Q: What surface does this minibinder cover on its target, a DUF1707 domain-containing protein?

Target: MSLEQPPPARRASDNDRERAASLVQEAHGDGRLDFQELDERLTQVYAAKTEVELRAATADLVPAEPAGAAEAVIRVKHSSQVRQGAWRVPERVVALAEHSSVKLDFTDALVRRPEVRVDASLKHSSITIVVPAGWVVNLDEVDLVGSSSANKTGAGAPDGVRLVVSGQAKYSSVVVRHPRKRRWWWPWYSK

Starting binder: SYEEVREEVERRFEEALAQGGTKQDIVKLFSEIMEELQDNGESDEVLQMAVDVFYTFFQKLPN

Computed backbone of the complex, before any changes:
Amino acid sequence: MSLEQPPPARRASDNDRERAASLVQEAHGDGRLDFQELDERLTQVYAAKTEVELRAATADLVPAEPAGAAEAVIRVKHSSQVRQGAWRVPERVVALAEHSSVKLDFTDALVRRPEVRVDASLKHSSITIVVPAGWVVNLDEVDLVGSSSANKTGAGAPDGVRLVVSGQAKYSSVVVRHPRKRRWWWPWYSK
Amino acid sequence: SYEEVREEVERRFEEALAQGGTKQDIVKLFSEIMEELQDNGESDEVLQMAVDVFYTFFQKLPN
């Protein structure tokens, strides 16, 4: 199997060009480009017709993501971890938990893609995923062995961020829910 | 306090077993307990204690 002729390069959208322009302007603002370089790069960006051309104009300006930028790995054994606040969300979050508790709170998270993937491998563990209203939640890809899963979210918006959870849970709990406004002390809190 | 929470968590699992709870019932109760403790802002130490208690009761069940 082989391509006798490479496929045409994917054409750039107006949104793609605006994003590229923002990268160029940011590089000028932080001193990586002088004014002449800024002008030259913006000219390239707005003249670009394909995604390949846009990447060529901005490749050296895209910040290096931390190691594992396309993926974040949370590995816990006999411990607990919480991710919350304005954390930067990669394409995929991998949660490997044994005898542990994991909370992934997306309420204030920096989500820049239409889809967030969580790949969970759980054994005698609990994972709680908190999402804003309007997110579309899919738990169908999680294999459950002696486990429970619950999607406690309301209806998603047609253009809401998609949360897709996959992987395997063994004797574990998987819960996806919305933020709760009140913190209560057990056992004296009223539910 | 840590001890008060531990005793309440243990009491809930003990009650579930006394009512004939299965491993599946214990896993569901575990989920409820973890959500409540997280919403209450309990420390990582308390959360881990609840996981440990869950496992202790889970191991006692035949299936």

A: Its second and third helices cover serine-rich strands edged by histidine-bearing loops and basic residues, while its first and second meet a tryptophan-rich tail. All structures and binding effects here are computed, not measured. Each trial mutates the parent sequence, meaning the best design so far.

Q: Is the Q24H variant a poorer binder than the parent sequence?

A: No, it is predicted to be equivalent. Binder Gln24, on helix 2, hydrogen-bonds to the backbone of target Ser147, which histidine only grazes, so that bond seems dispensable. Ties and losses leave the parent sequence unchanged.

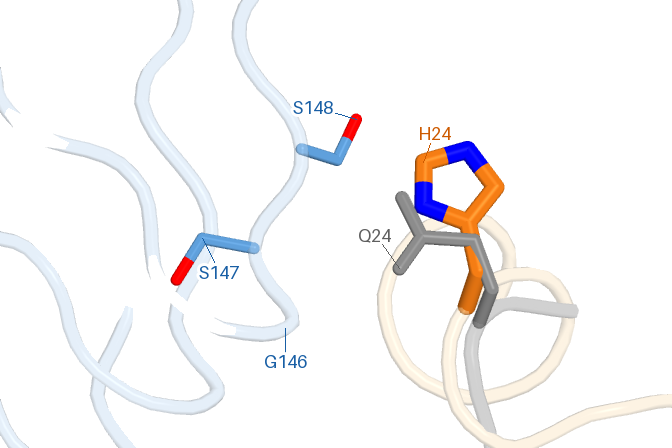
Q24H near target Ser147, with the old side chain gray, the new one orange and target residues blue. The close-ups each come from a single predicted structure, whose polar contacts are dashed; the description keeps to bonds found in a majority of the models.

Q: With M34Q, does the binder become less sticky?

A: No, it is modelled as equally sticky. Glutamine rests against target Ser126 from helix 2, as methionine does, suggesting that a long polar side chain can also fill this space.

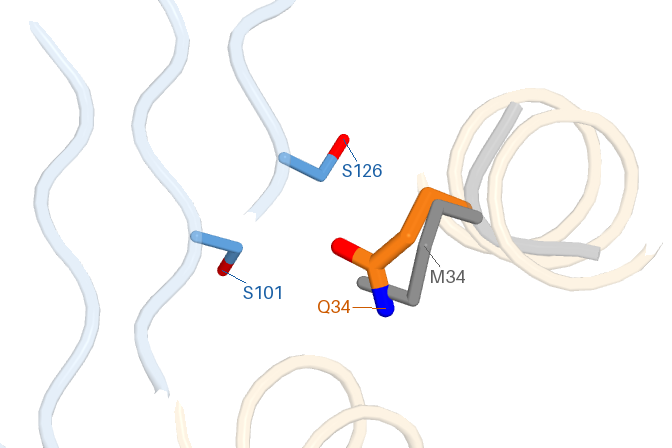
M34Q beside target Ser101 and Ser126.

Q: Evaluate the effect of R12K on affinity.

A: No discernible effect is predicted. On helix 1, arginine lies against target Trp186, whereas lysine meets Trp185. Both offer a long, positively charged side chain to an aromatic ring.

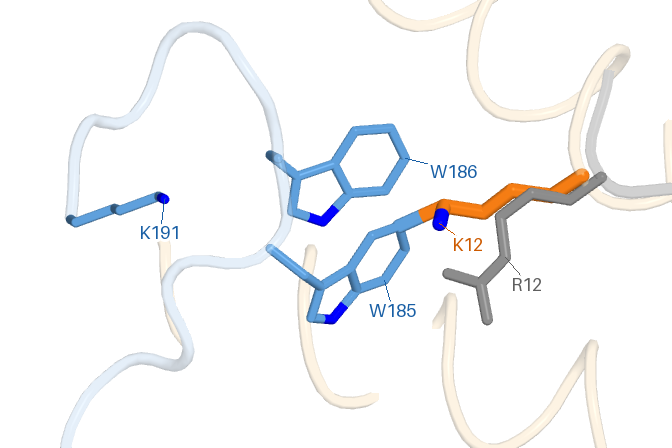
R12K with target Trp185, Trp186 and Lys191.

Q: Should D52Q be considered a gain-of-binding variant?

A: No, the computed effect is neutral. Binder Asp52, on helix 3, only brushes target His99, and glutamine stays similarly peripheral to His78 and His99.

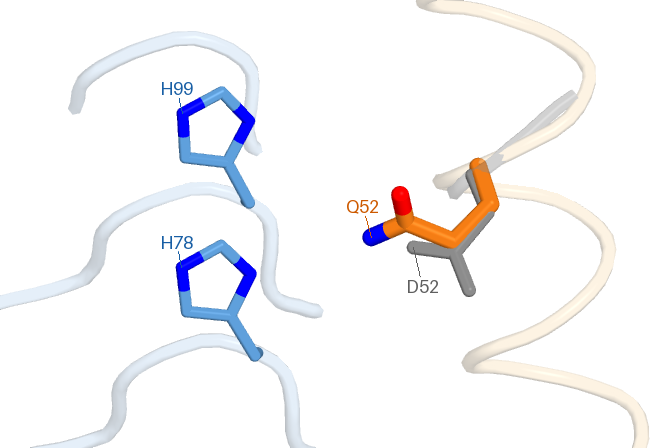
D52Q near target His78 and His99.

Q: What does F30I/Q48E do to affinity?

A: It lowers predicted affinity sharply, leaving no reliable bound arrangement. In the parent sequence, Phe30 covers target Ser125 and Ser126, while binder Gln48, on helix 3, hydrogen-bonds to target Ser80 and the backbones of Ser79 and His99. Isoleucine lacks the ring and glutamate the donor amide, so either could be responsible.

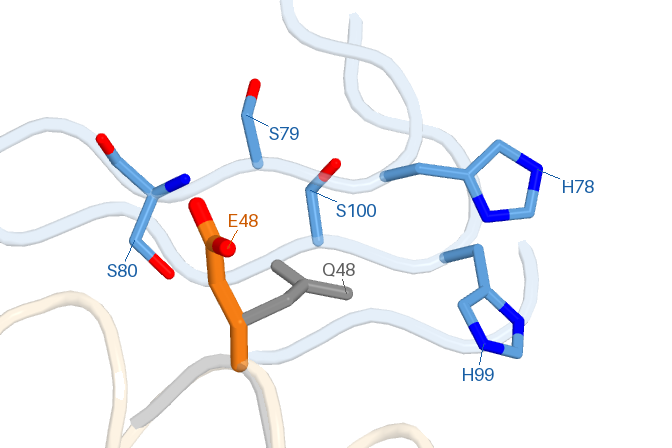
Q48E, overlaid on the parent's pose, near target Ser79, Ser80 and His99.

Q: Claim: E8P/F54M binds better than the parent sequence. Agree or disagree?

A: Disagree; it is predicted to bind worse. Binder position 8 shifts from target Trp186 to Trp188, and methionine fails to keep Phe54's contact with target His124. Proline may also distort helix 1, but the mutations' effects cannot be separated.

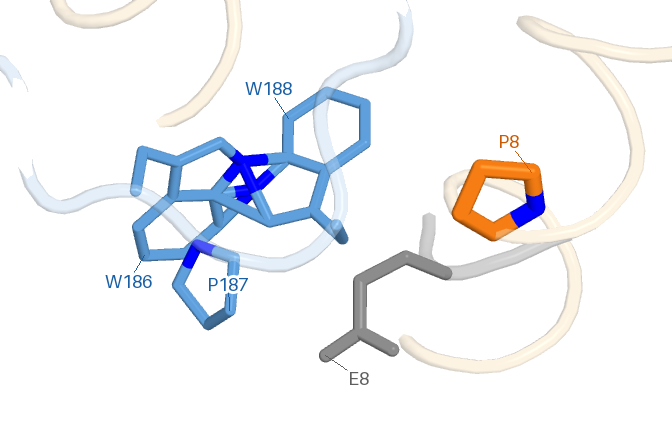
E8P beside target Trp186, Pro187 and Trp188.

Q: Is F30V a poorer binder than the parent sequence?

A: Yes, the prediction is poorer. Phenylalanine reaches from helix 2 to target Ser125 and Ser126, while valine merely skims Ser173. Such small target side chains probably need a bulky partner to close the gap.

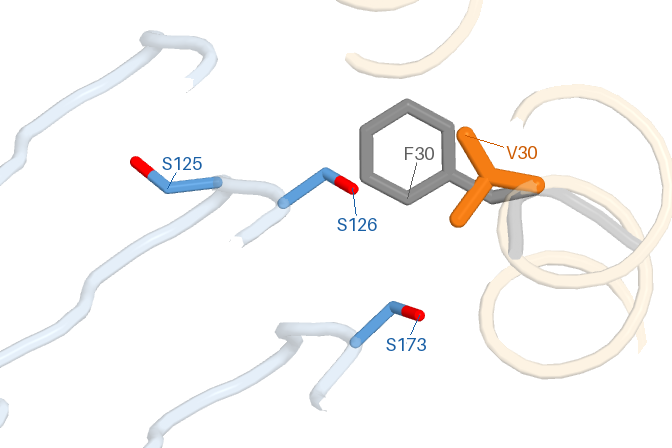
F30V with target Ser125, Ser126 and Ser173.

Q: Does Q38L make the binder less sticky?

A: No, it is modelled as stickier and becomes the parent sequence. Leucine, on helix 2, loses glutamine's hydrogen bond to target Thr128 but still sits against it, perhaps suiting its methyl group. Binder Val5, Val9 and Leu37 also gain contact with target Trp188, so the benefit may be partly indirect.

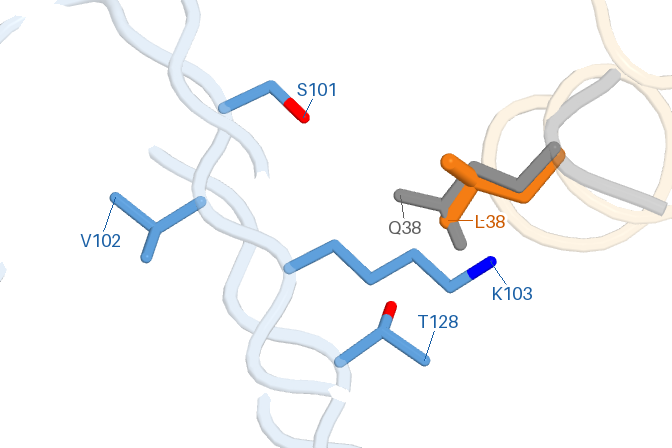
Q38L near target Lys103 and Thr128.

Q: Evaluate the effect of M34G/L38A on affinity.

A: Predicted affinity falls steeply. Binder Met34 and Leu38 lean on target Ser126 and Thr128 respectively; glycine makes no lasting contact, and alanine only grazes Arg177. Together they probably hollow out the interface, and glycine may loosen helix 2.

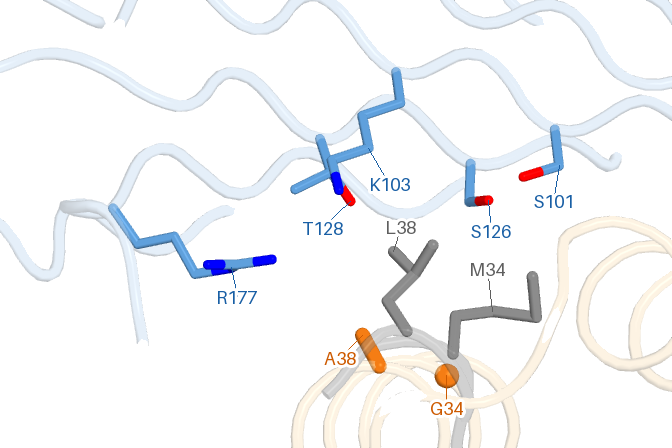
M34G/L38A with target Ser126, Thr128 and Arg177.

Q: Does I33Y count as a gain-of-binding variant?

A: No, a large loss is predicted. Binder Ile33 hardly reaches target Trp188, and the variant cannot be placed with confidence, so contacts do not explain the result. Tyrosine on helix 2 might crowd the binder's own fold.

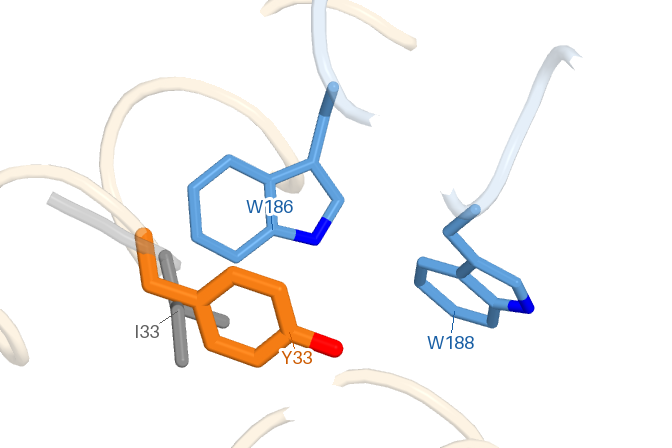
I33Y near target Trp186 and Trp188.

Q: What does E35Q do to affinity?

A: It raises computed affinity and is carried forward. On helix 2, glutamate's salt bridges with target Lys152, Arg177 and Arg180 give way to hydrogen bonds with Thr128 and Arg177, while contact with Val175 remains. A neutral amide both donates and accepts hydrogen bonds, and may be cheaper to bury here.

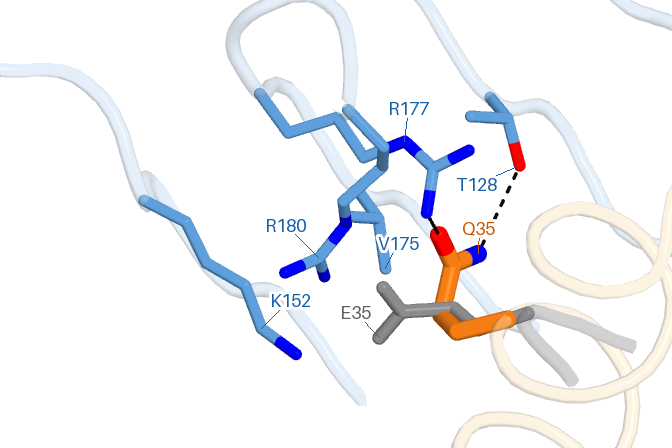
E35Q among target Thr128, Lys152, Val175, Arg177 and Arg180.

Q: Claim: V5P/D44P is a better binder than the parent sequence. Agree or disagree?

A: Agree, it is predicted to bind better, and both mutations are kept. Binder position 5 still meets target Trp188, position 44 still brushes target Ser80, and binder Glu36 gains contact with target Trp185. These changes explain little. Prolines near the starts of helices 1 and 3 might steady the backbone, but neither can be credited alone.

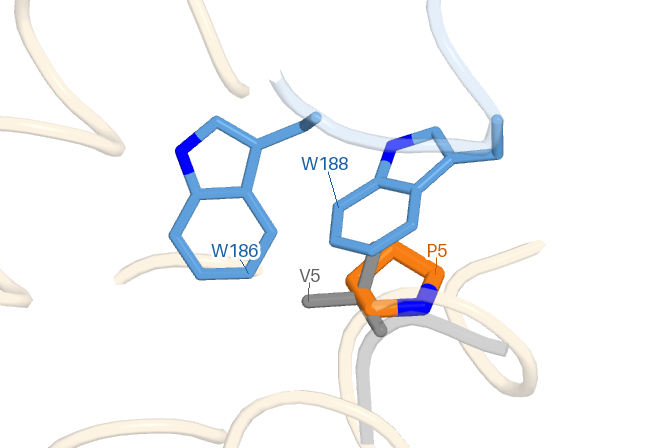
V5P beside target Trp186 and Trp188.

Q: Is N40A a poorer binder than this parent sequence?

A: No, it is computed to be equivalent. At the end of helix 2, alanine gives up asparagine's contacts with target Trp186 and Tyr189 but keeps the backbone's hydrogen bond to Arg182. The asparagine side chain appears optional.

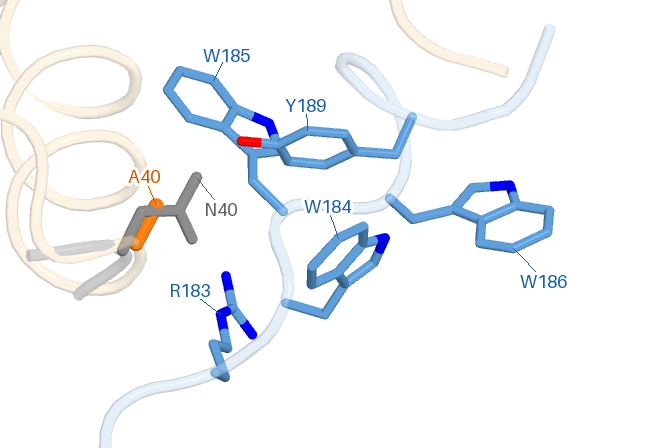
N40A near target Trp186 and Tyr189.

Q: With K28N/L38Q, does the binder become less sticky?

A: No, predicted stickiness is about equal. Binder position 28 stays at the fringe of target Ser148. Gln38 trades leucine's contact with target Lys103 for hydrogen bonds to Thr128 and Arg177, while binder Asp39 loses its salt bridge to that arginine. These exchanges may cancel out.

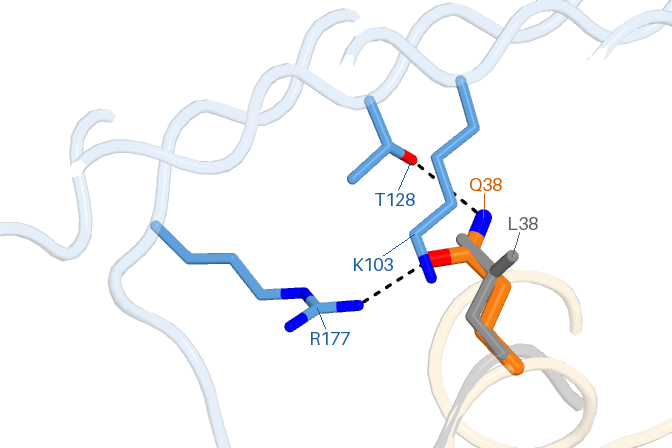
L38Q with target Lys103, Thr128 and Arg177.

Q: Evaluate the effect of L38Q/N40A on affinity.

A: The models show no discernible effect. Binder Gln38 again hydrogen-bonds to target Thr128 and Arg177, while Ala40 loses the bond to target Arg182 and only skims Arg183 and Trp186. Since N40A alone is neutral, leucine's earlier advantage seems to depend on the surrounding sequence.

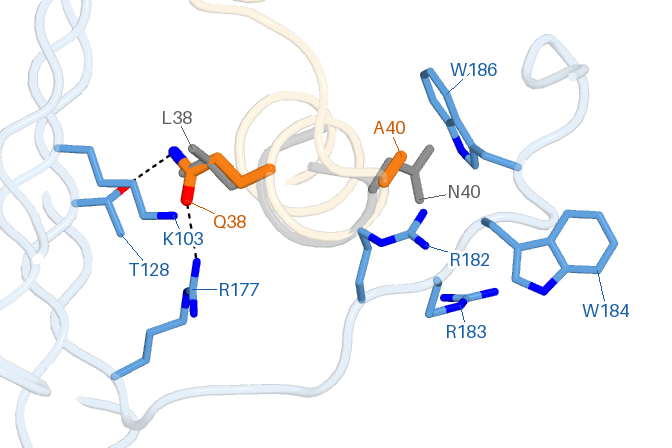
L38Q/N40A near target Thr128, Arg177, Arg182 and Trp186.

Q: Should V27D be considered a gain-of-binding variant?

A: No, predicted binding drops greatly, and no dependable complex emerges. Binder Val27, on helix 2, nestles against target Ser147, Tyr171 and Ser172. That snug site probably cannot repay the cost of stripping water from a polar side chain, especially a charged one.

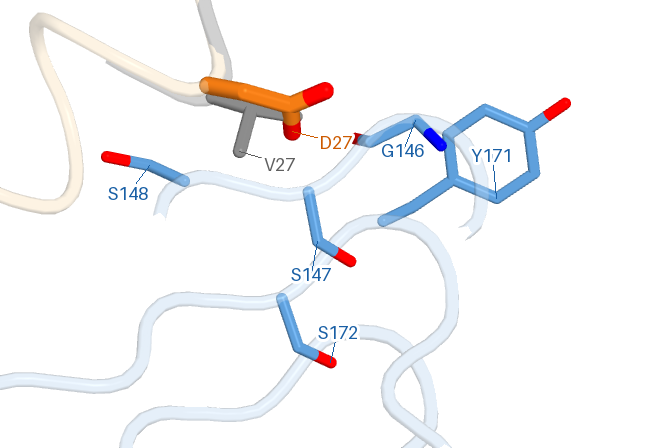
V27D, overlaid on the parent's pose, near target Ser147, Tyr171 and Ser172.

Q: What does E42Y/Y55F do to affinity?

A: Nothing meaningful; predicted affinity holds steady. In a binder loop, Tyr42 replaces glutamate's hydrogen bond to target Trp188 with packing. On helix 3, Phe55 keeps tyrosine's contacts with target His99 and His124, suggesting that the ring suffices without its hydroxyl.

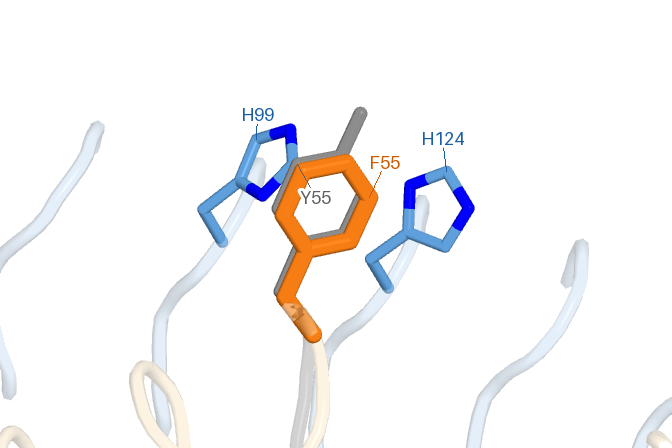
Y55F beside target His99 and His124.

Q: Claim: V27N/N40Y binds better than the parent sequence. Agree or disagree?

A: Disagree; it is predicted to bind far worse. Binder Asn27 hydrogen-bonds to target Ser148 and Ser172 but loses valine's contact with Tyr171. Binder Tyr40 spreads along target Arg183 through Trp186, and binder Phe54 leaves target His124. Given V27D, polarity at position 27 is the likelier cause, though N40Y is not tested alone. Added hydrogen bonds do not guarantee improvement.

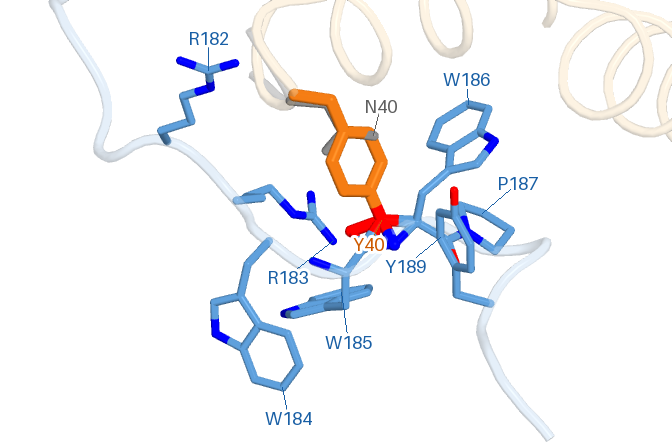
N40Y alongside target Arg183, Trp184, Trp185 and Trp186.

Q: Which design ranks best overall?

A: The V5P/E35Q/Q38L/D44P variant, with a confidently modelled interface and far better predicted binding than the start.

Its sequence: SYEEPREEVERRFEEALAQGGTKQDIVKLFSEIMQELLDNGESPEVLQMAVDVFYTFFQKLPN

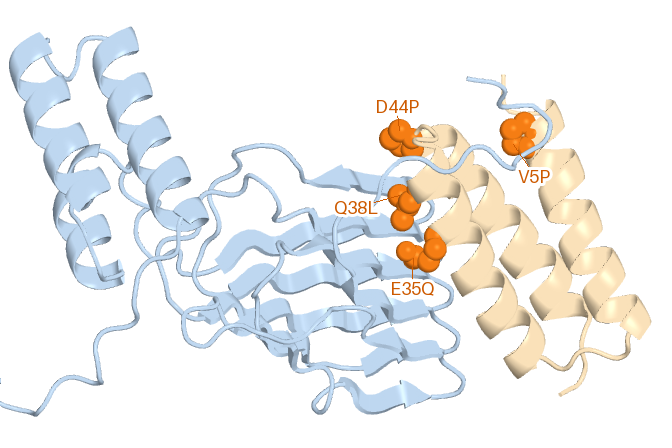
The final complex, with the target pale blue, the binder pale orange and side chains that differ from the start as orange spheres.

Q: What does this target want from a binder?

A: On binder helix 2, the predictions favor nonpolar Val27 against target Tyr171, bulky Phe30 over the serines, and glutamine over glutamate at 35, despite the basic residues nearby. Long side chains suit 34 and 38, with leucine's edge at 38 depending on context. Binder Asp39 retains salt bridges with target Arg177 and Arg180, though it is untested.

On helix 3, they favor Gln48 bonding around target Ser79 and Ser80, and aromatic rings at 54, 55 and 58 against target His124. That rests on contacts and paired mutations, and the prolines at 5 and 44 are likewise supported only together. Binder positions 12, 24 and 52 look tolerant.

The predictions argue against polarity at binder position 27, a smaller side chain at 30, tyrosine at 33, trimming 34 and 38 together, and the E8P/F54M pair.